The target is an anticodon-binding domain-containing protein from Chloroflexota: MGCYGIGVGRVMAIAVEQSHDEKGIIWPFGIAPYHLSLLGLDLDKGENRQLAEQLYRDLQAAGIEVLFDDRAESAGVKFNDADLLGLPLRAVLSKRSLKNGGIELKLRTQKESRIVPLAEAVQVIQQEVAAGLKGL

The starting binder is a 120-residue nanobody: EVQLVESGGGLVQPGGSLRLSCAASGFTSSKYYAAWFRQAPGKEREFVAESDEDGDIYYGASVVGRFTMSRDDSKNTVYLQMNSLRAEDTAVYYCAAIGVDDISSEFAYWGQGTLVTVSS

Folding the sequences together gives this model.
Amino acid sequence: MGCYGIGVGRVMAIAVEQSHDEKGIIWPFGIAPYHLSLLGLDLDKGENRQLAEQLYRDLQAAGIEVLFDDRAESAGVKFNDADLLGLPLRAVLSKRSLKNGGIELKLRTQKESRIVPLAEAVQVIQQEVAAGLKGL
Amino acid sequence: EVQLVESGGGLVQPGGSLRLSCAASGFTSSKYYAAWFRQAPGKEREFVAESDEDGDIYYGASVVGRFTMSRDDSKNTVYLQMNSLRAEDTAVYYCAAIGVDDISSEFAYWGQGTLVTVSS
């Protein structure tokens, strides 16, 4: 079950060495351990935890490999850790994103994020993952 | 245009103290959320401290109990008091910020950094 040889580990190490920036790793979709980092910020405010947990469940039900960061940690820790981990998509649910109409969605390789309404979030993320996997 | 300028870095002996300042300008309001990060040569960027929008302050595990973040809103300046310094605290320290009215939740503005060297 474990990787004894250098085959799989070597291939992943080579991919990682070729895909990074000053903030961390940049995983291509095809070999990333998860497709999406879901950052839950301000989870102690309003209904934010309920909304984030529902989005997480809906993403899982849609077949998205999502890593949900729901720790009681600051935004700075969660953003820094997400950059180090380097998953190809990042979604942020926060007091600020909800005030602006939804979640913040960003490709790891791009500078800007965009706001995606909660009602469209699963569909938009499915489309981004499908597009990214096609590029493998 | 937003600018962040760190100062107060320098050489200090182990066990010593140092206070960093981050002067902010160019925000459309006087309110912004700030954080401190550090990066030692050859290492990944590490979270140090953050003040959130509710005024709560969070610290990285490696500095909790030794570092204290504070701010003086009248001067648009954020501080990092660093006590009980260790050799592993040697790094370039960066101030980061985001305005209260910015759309993104991610820190958008970064200073140039100030070098802290802890050495006997």
């Amino acid at each position: 079950m474990g990787c004894y040889g250098i085959g799989v580990g070597r291939v992943m190490a080579i991919a990682v060495e070729q895909s990074h920036d000053e903030k961390g790793i940049i995983w291509p979709f095809g070999i990333a351990p998860y497709h999406l980092s879901l950052l839950g910020l301000d989870l102690d405010k309003g209904e934010n935890r309920q909304l984030a947990e529902q989005l997480y469940r809906d993403l899982q039900a849609a077949g998205i490999e999502v890593l949900f960061d729901d720790r009681a940690e600051s935004a700075g820790v969660k953003f820094n850790d997400a950059d180090l981990l380097g998953l190809p998509l990042r979604a942020v649910l926060s007091k600020r994103s909800l005030k602006n109409g939804g979640i913040e969605l960003k490709l790891r390789t791009q500078k800007e994020s965009r706001i995606v309404p909660l009602a469209e979030a699963v569909q938009v993320i499915q489309q981004e993952v499908a597009a990214g996997l096609k590029g493998l | 245009e937003v600018q962040l300028v760190e100062s107060g870095g320098g050489l200090v002996q182990p066990g010593g103290s140092l206070r960093l300042s981050c002067a902010a300008s160019g925000f459309t309001s006087s309110k912004y959320y700030a954080a401190w990060f550090r990066q030692a040569p050859g290492k990944e960027r590490e979270f140090v401290a953050e003040s959130d929008e509710d005024g709560d302050i969070y610290y990285g595990a490696s500095v909790v109990g030794r570092f204290t973040m504070s701010r003086d809103d009248s001067k648009n300046t954020v501080y990092l008091q660093m006590n009980s310094l260790r050799a592993e605290d040697t790094a370039v320290y960066y101030c980061a910020a985001i305005g209260v009215d910015d759309i993104s939740s991610e820190f958008a503005y970064w200073g140039q950094g100030t070098l802290v060297t802890v050495s006997s």

Residues are numbered sequentially along each chain, not by an antibody scheme. The site includes a helical stretch of the target that presents Gly76, Val77, Phe79, Asn80 and Asp83, with Ser74 just before it. Target strands contribute the nonpolar Leu41 and Val92 and the charged Arg90 and Glu104, while Lys45, Lys95 and Arg96 supply further positive charge. The nanobody meets the helical stretch largely with its framework, the lysines with CDR2, and the region around Arg96 with CDR3.

Every structure and outcome here is predicted by a model, and no binding has been measured. Each mutant is made from the best design so far, called the template, and compared with it.

We begin with Y58D/S105P. Binder Tyr58 rests against target Ser74, while binder Ser105 lies against target Phe79 and hydrogen bonds to Ser94 and Glu104. If we introduce this pair, we see far looser predicted binding. The model cannot place the mutant reliably, so there are no new contacts to read. Proline has neither a hydroxyl nor a backbone NH, which may matter at such a polar position, but losing the tyrosine ring could also contribute.

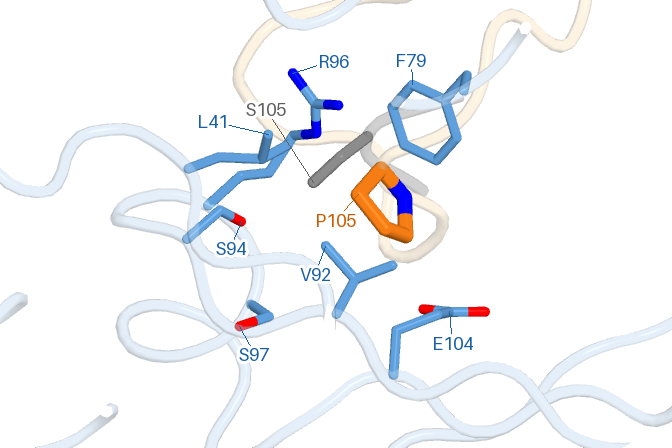
S105P, with the old side chain in gray, the new one in orange, and target residues including Phe79, Ser94 and Glu104 in blue. Here and below, any dashes link polar atoms that lie close in one sampled model; the discussion ignores those that don't recur across predictions.

E50I/S105K replaces the same serine along with binder Glu50, which hydrogen bonds to target Ser74 and the backbone of Gly76. The pair is a large loss for predicted binding, and no dependable complex emerges. Isoleucine cannot make the glutamate's hydrogen bonds, and lysine would bring positive charge near target Arg96. Either could be responsible.

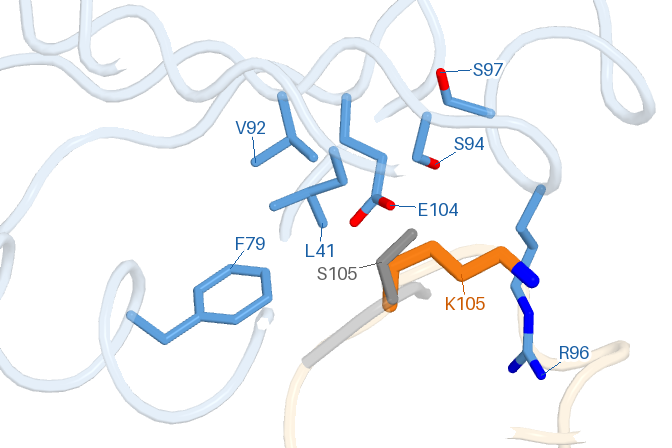
S105K, overlaid on the template's pose, among target Leu41, Phe79, Val92, Ser94 and Arg96.

G99P/S105G removes the serine side chain and alters binder Gly99, which has a backbone hydrogen bond with target Arg96. Against the template, this mutant loses heavily on predicted affinity. Its position on the target is uncertain. Stiffening CDR3 at one point and loosening it at another may disturb the loop's shape.

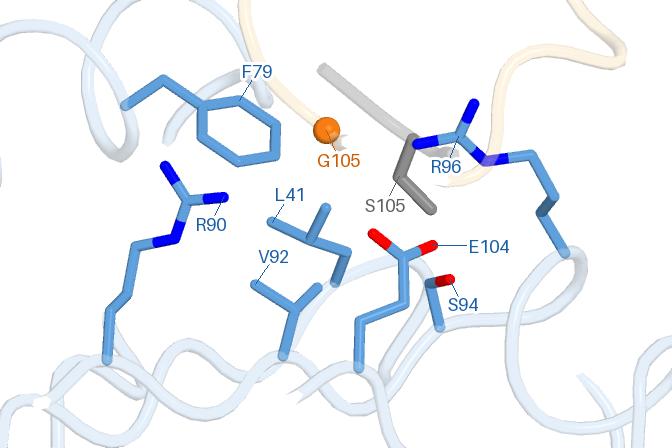
S105G with target Phe79, Arg90, Ser94, Arg96 and Glu104.

E53Q/G99Q changes Gly99 together with binder Glu53, which forms a salt bridge with target Lys95 but also sits near the like charge of Asp42. Introducing these mutations sharply lowers predicted affinity, again without a trustworthy pose. The salt bridge may be worth more than the repulsion costs, or glutamine may suit position 99 poorly.

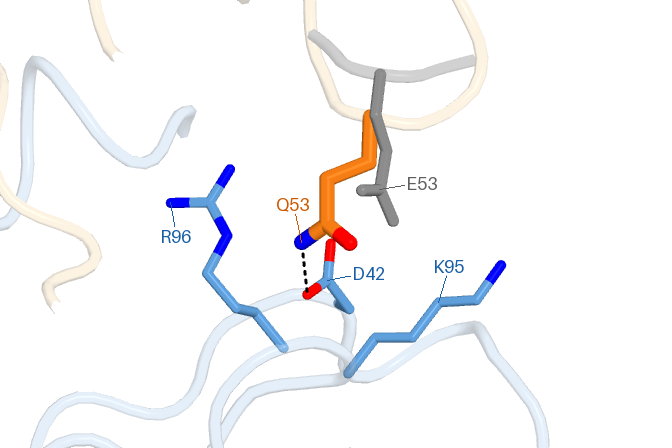
E53Q with target Asp42, Lys95 and Arg96.

Now take S104R/S105D. Binder Ser104 has a backbone hydrogen bond with target Arg96 and, like its neighbor Ser105, a hydrogen bond to target Glu104. The computed verdict is a gain, and this mutant becomes the template.

Binder Arg104 keeps the backbone bond. Asp105 still hydrogen bonds to target Ser94, now nestles against Leu41, Phe79, Val92 and Arg96, and forms a salt bridge with Arg96. Elsewhere, binder Tyr33 comes to rest on that arginine, and binder Ile103 loses a backbone bond with target Asn100. The new charge pair and packing plausibly outweigh the aspartate's closeness to target Asp42 and Glu104, although we cannot divide the credit between the mutations.

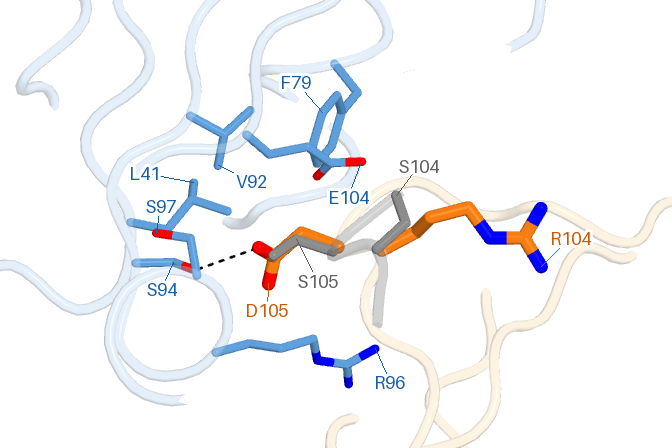
S104R/S105D among target Leu41, Phe79, Val92, Ser94, Arg96 and Glu104.

D102T/R104Y replaces binder Asp102 and Arg104, both of which make backbone hydrogen bonds with target Arg96. Relative to the template, it is expected to bind far worse. The model settles on no clear arrangement. A backbone bond still depends on loop shape, so these side chains may help hold CDR3 in place.

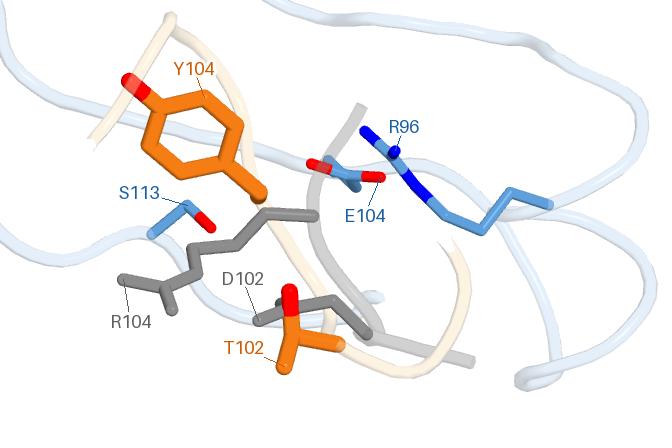
D102T/R104Y with target Arg96, Glu104 and Ser113.

D102N/I103V neutralizes Asp102 and shortens binder Ile103, which leans on target Asn100. If we introduce the pair, we see looser predicted binding. Both positions keep their contacts, and binder Arg104 even gains a salt bridge with target Glu104. The contacts do not explain this result.

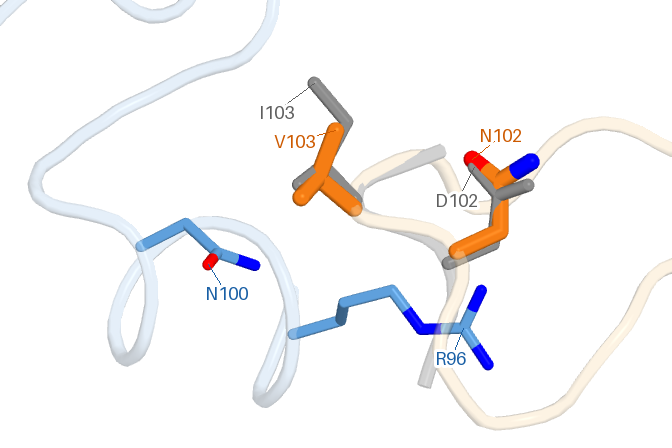
D102N/I103V beside target Arg96 and Asn100.

Y33N/Y58S removes aromatic rings from the binder: Tyr33 lies against target Arg96, and Tyr58 against target Ser74. The change is a loss for modelled binding. The smaller side chains only graze their former partners. Salt bridges appear from binder Glu53 to target Arg96 and from binder Asp54 to target Lys95, but they apparently do not make up for the lost packing.

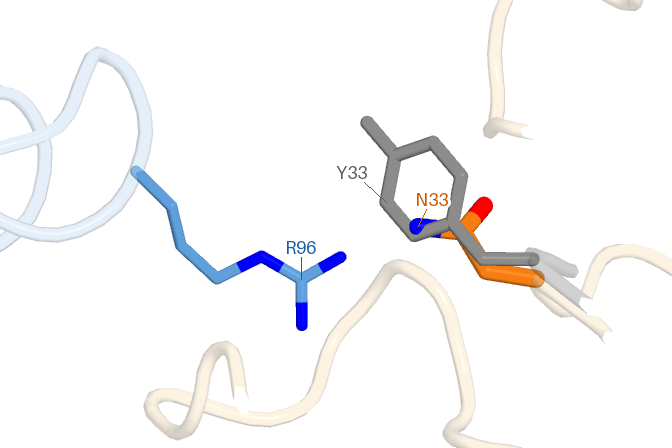
Y33N beside target Arg96.

Y33G/G99R alters binder residues that both meet target Arg96, Tyr33 by packing and Gly99 by a backbone hydrogen bond. Against the template, this mutant roughly ties on predicted affinity, and it is not carried forward. Gly33 has no lasting target contact, while Arg99 keeps the backbone bond. Binder Glu53 pairs with target Arg96, and binder Ile103 and Arg104 gain packing against target Ile115 and Glu104, respectively, perhaps offsetting the missing ring. Position 99 evidently need not be glycine.

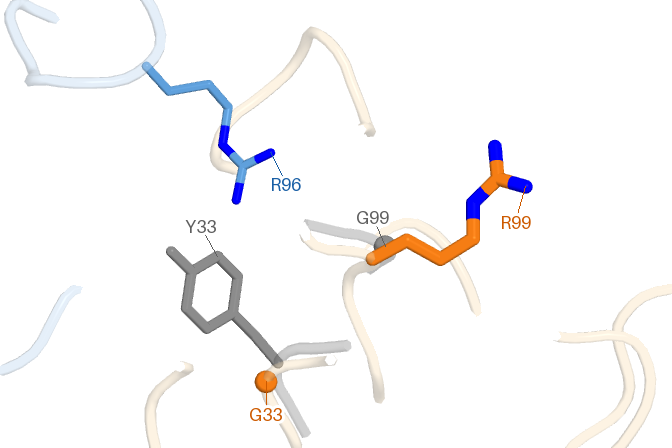
Y33G/G99R around target Arg96.

G99T/R104L changes binder Gly99 and Arg104, each joined to target Arg96 by a backbone hydrogen bond. Introducing the pair greatly lowers computed affinity and leaves the binding mode unresolved. A branched threonine may strain the loop, or position 104 may prefer serine and arginine to the more hydrophobic leucine and tyrosine.

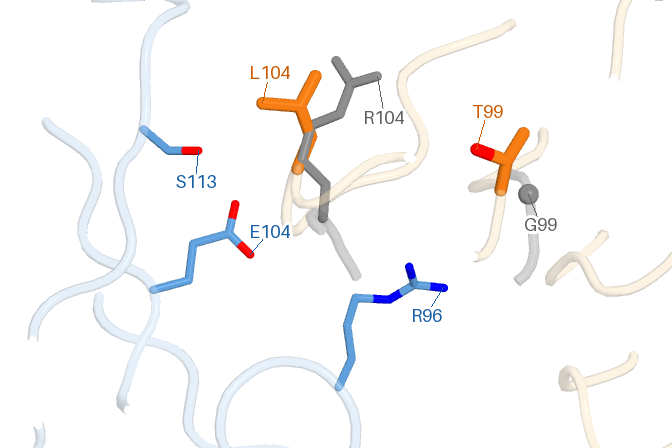
G99T/R104L with target Arg96, Glu104 and Ser113.

Consider Y33D/I103V. In the template, binder Tyr33 lies on target Arg96 and binder Ile103 on target Asn100. The predicted verdict is a gain, so both mutations join S104R/S105D in the template.

Binder Asp33 forms a salt bridge with target Arg96, as does binder Glu53, while Val103 retains the Asn100 contact. Charge pairing is an attractive explanation, since the neutral asparagine and glycine at position 33 come with no gain. Each of those mutants carries a different second mutation, however, so the effect of Asp33 is not isolated.

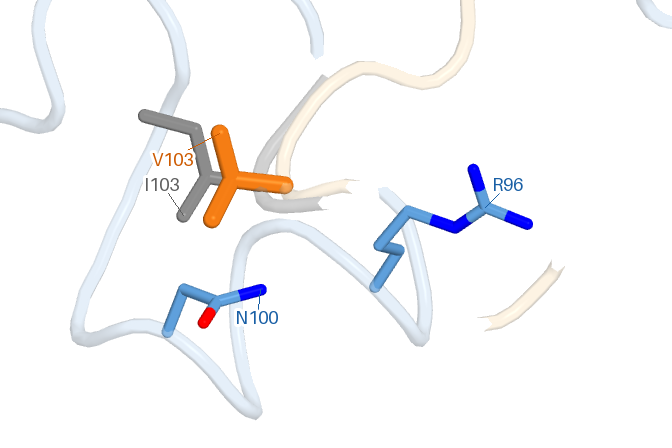
I103V beside target Arg96 and Asn100.

In V100Y/E106W, the original binder Val100 only brushes target Arg96. Binder Glu106 contacts target Phe79 and forms a salt bridge with Arg90, close to the like charge of Asp83. Relative to the template, this mutant is predicted to bind far worse. Trp106 keeps the Phe79 contact but has no salt bridge, and Tyr100 merely skims target Arg96 and Lys99. The likely reading is that a useful charge pair is traded for bulk that finds little new packing.

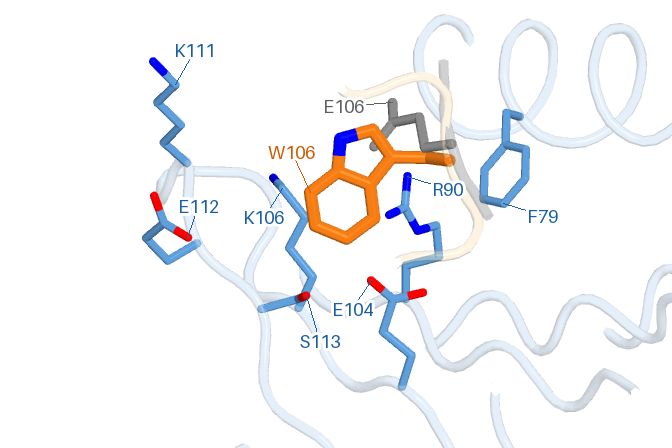
E106W with target residues including Phe79, Arg90, Glu104 and Lys106.

D102N/V103I revisits binder Asp102, with its backbone bond to target Arg96, and restores isoleucine where Val103 touches target Asn100. If we introduce these mutations, we see looser modelled binding. Asn102 keeps its bond, Ile103 adds a backbone bond with Asn100, and binder Val100 and Arg104 gain polar contacts. Binder Asp33 and Glu53, however, lose their salt bridges with target Arg96, which may be the greater cost. Asn102 accompanies a loss with either valine or isoleucine next door, which casts suspicion on it.

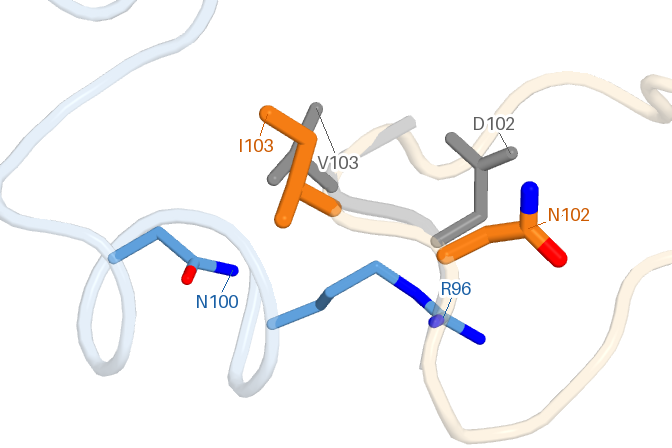
D102N/V103I beside target Arg96 and Asn100.

D54E/V100P lengthens binder Asp54, which pairs with target Lys45 and Lys95, and replaces Val100 at the fringe of target Arg96. This is a large loss for predicted binding. Glu54 holds both lysines, and binder Phe107 gains contact with target Phe79. But binder Asp33 and Glu53 let go of Arg96, binder Phe37 leaves target Gly76, and binder Glu106 approaches the like charge of target Glu104. Such scattered changes suggest that proline reshapes CDR3 and shifts the interface, though Glu54 may contribute.

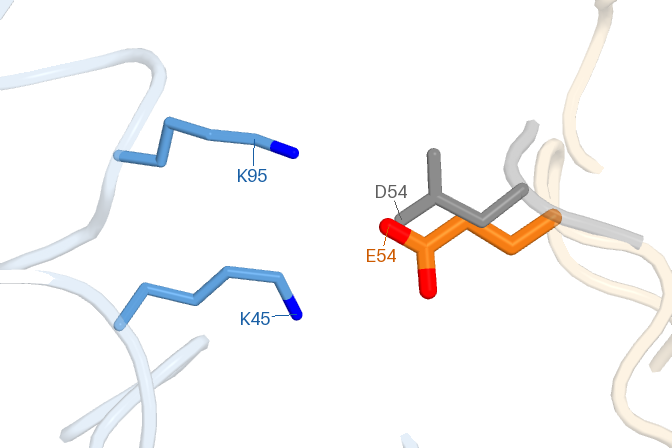
D54E with target Lys45 and Lys95.

E50Q/D102E neutralizes binder Glu50, the hydrogen bond partner of target Ser74 and Gly76, and lengthens binder Asp102 beside target Arg96. Against the template, the mutant loses on predicted affinity. Both positions keep their hydrogen bonds and binder Val103 gains contact with target Ile115, but binder Glu53 no longer pairs with Arg96. That loss may matter. A carboxylate may also suit the start of the target helix, with its free backbone NH groups, better than an amide does.

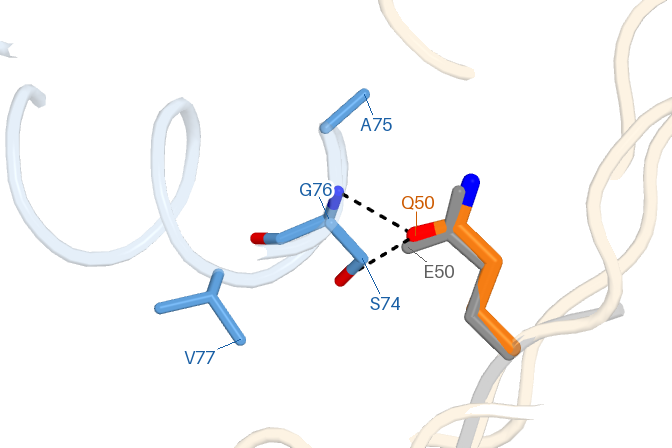
E50Q with target Ser74, Ala75, Gly76 and Val77.

The best design overall is Y33D/I103V/S104R/S105D. It is predicted to bind far better than the starting nanobody, and its interface is modelled with confidence.

Its sequence is: EVQLVESGGGLVQPGGSLRLSCAASGFTSSKYDAAWFRQAPGKEREFVAESDEDGDIYYGASVVGRFTMSRDDSKNTVYLQMNSLRAEDTAVYYCAAIGVDDVRDEFAYWGQGTLVTVSS

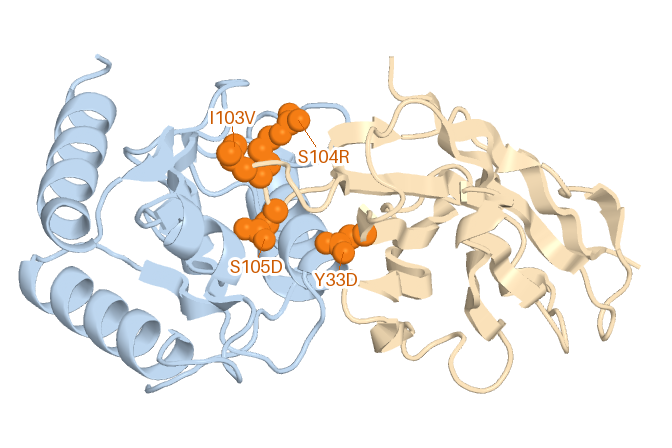
The final complex, with the target in pale blue, the binder in pale orange, and the side chains changed by Y33D/I103V/S104R/S105D as orange spheres.

What does this target want from a binder? Because the mutations come in pairs, preferences at single positions remain inferences. Above all, the predictions favor acidic side chains facing the target's basic ones. Target Arg96 is the hub, with salt bridges from binder Asp33, Glu53 and Asp105 and backbone hydrogen bonds from binder positions 99, 102 and 104. Binder Glu53 also pairs with target Lys95, Asp54 with target Lys45 and Lys95, and Glu106 with target Arg90.

Within CDR3, the predictions favor a short hydrogen bond acceptor at 105, aspartate at 102, a modest aliphatic residue at 103 and a hydrophilic one such as arginine at 104. Along the target's helical stretch, they favor keeping binder Glu50 and Tyr58. Binder Phe37, Glu44, Arg45 and Phe47 also sit there, though they are never varied.

The predictions count against proline in CDR3, lysine or glycine at 105, bulky hydrophobic residues at 104 or 106, and changes that pull the binder's acids away from target Arg96. Extra contacts elsewhere do not by themselves signal better predicted binding.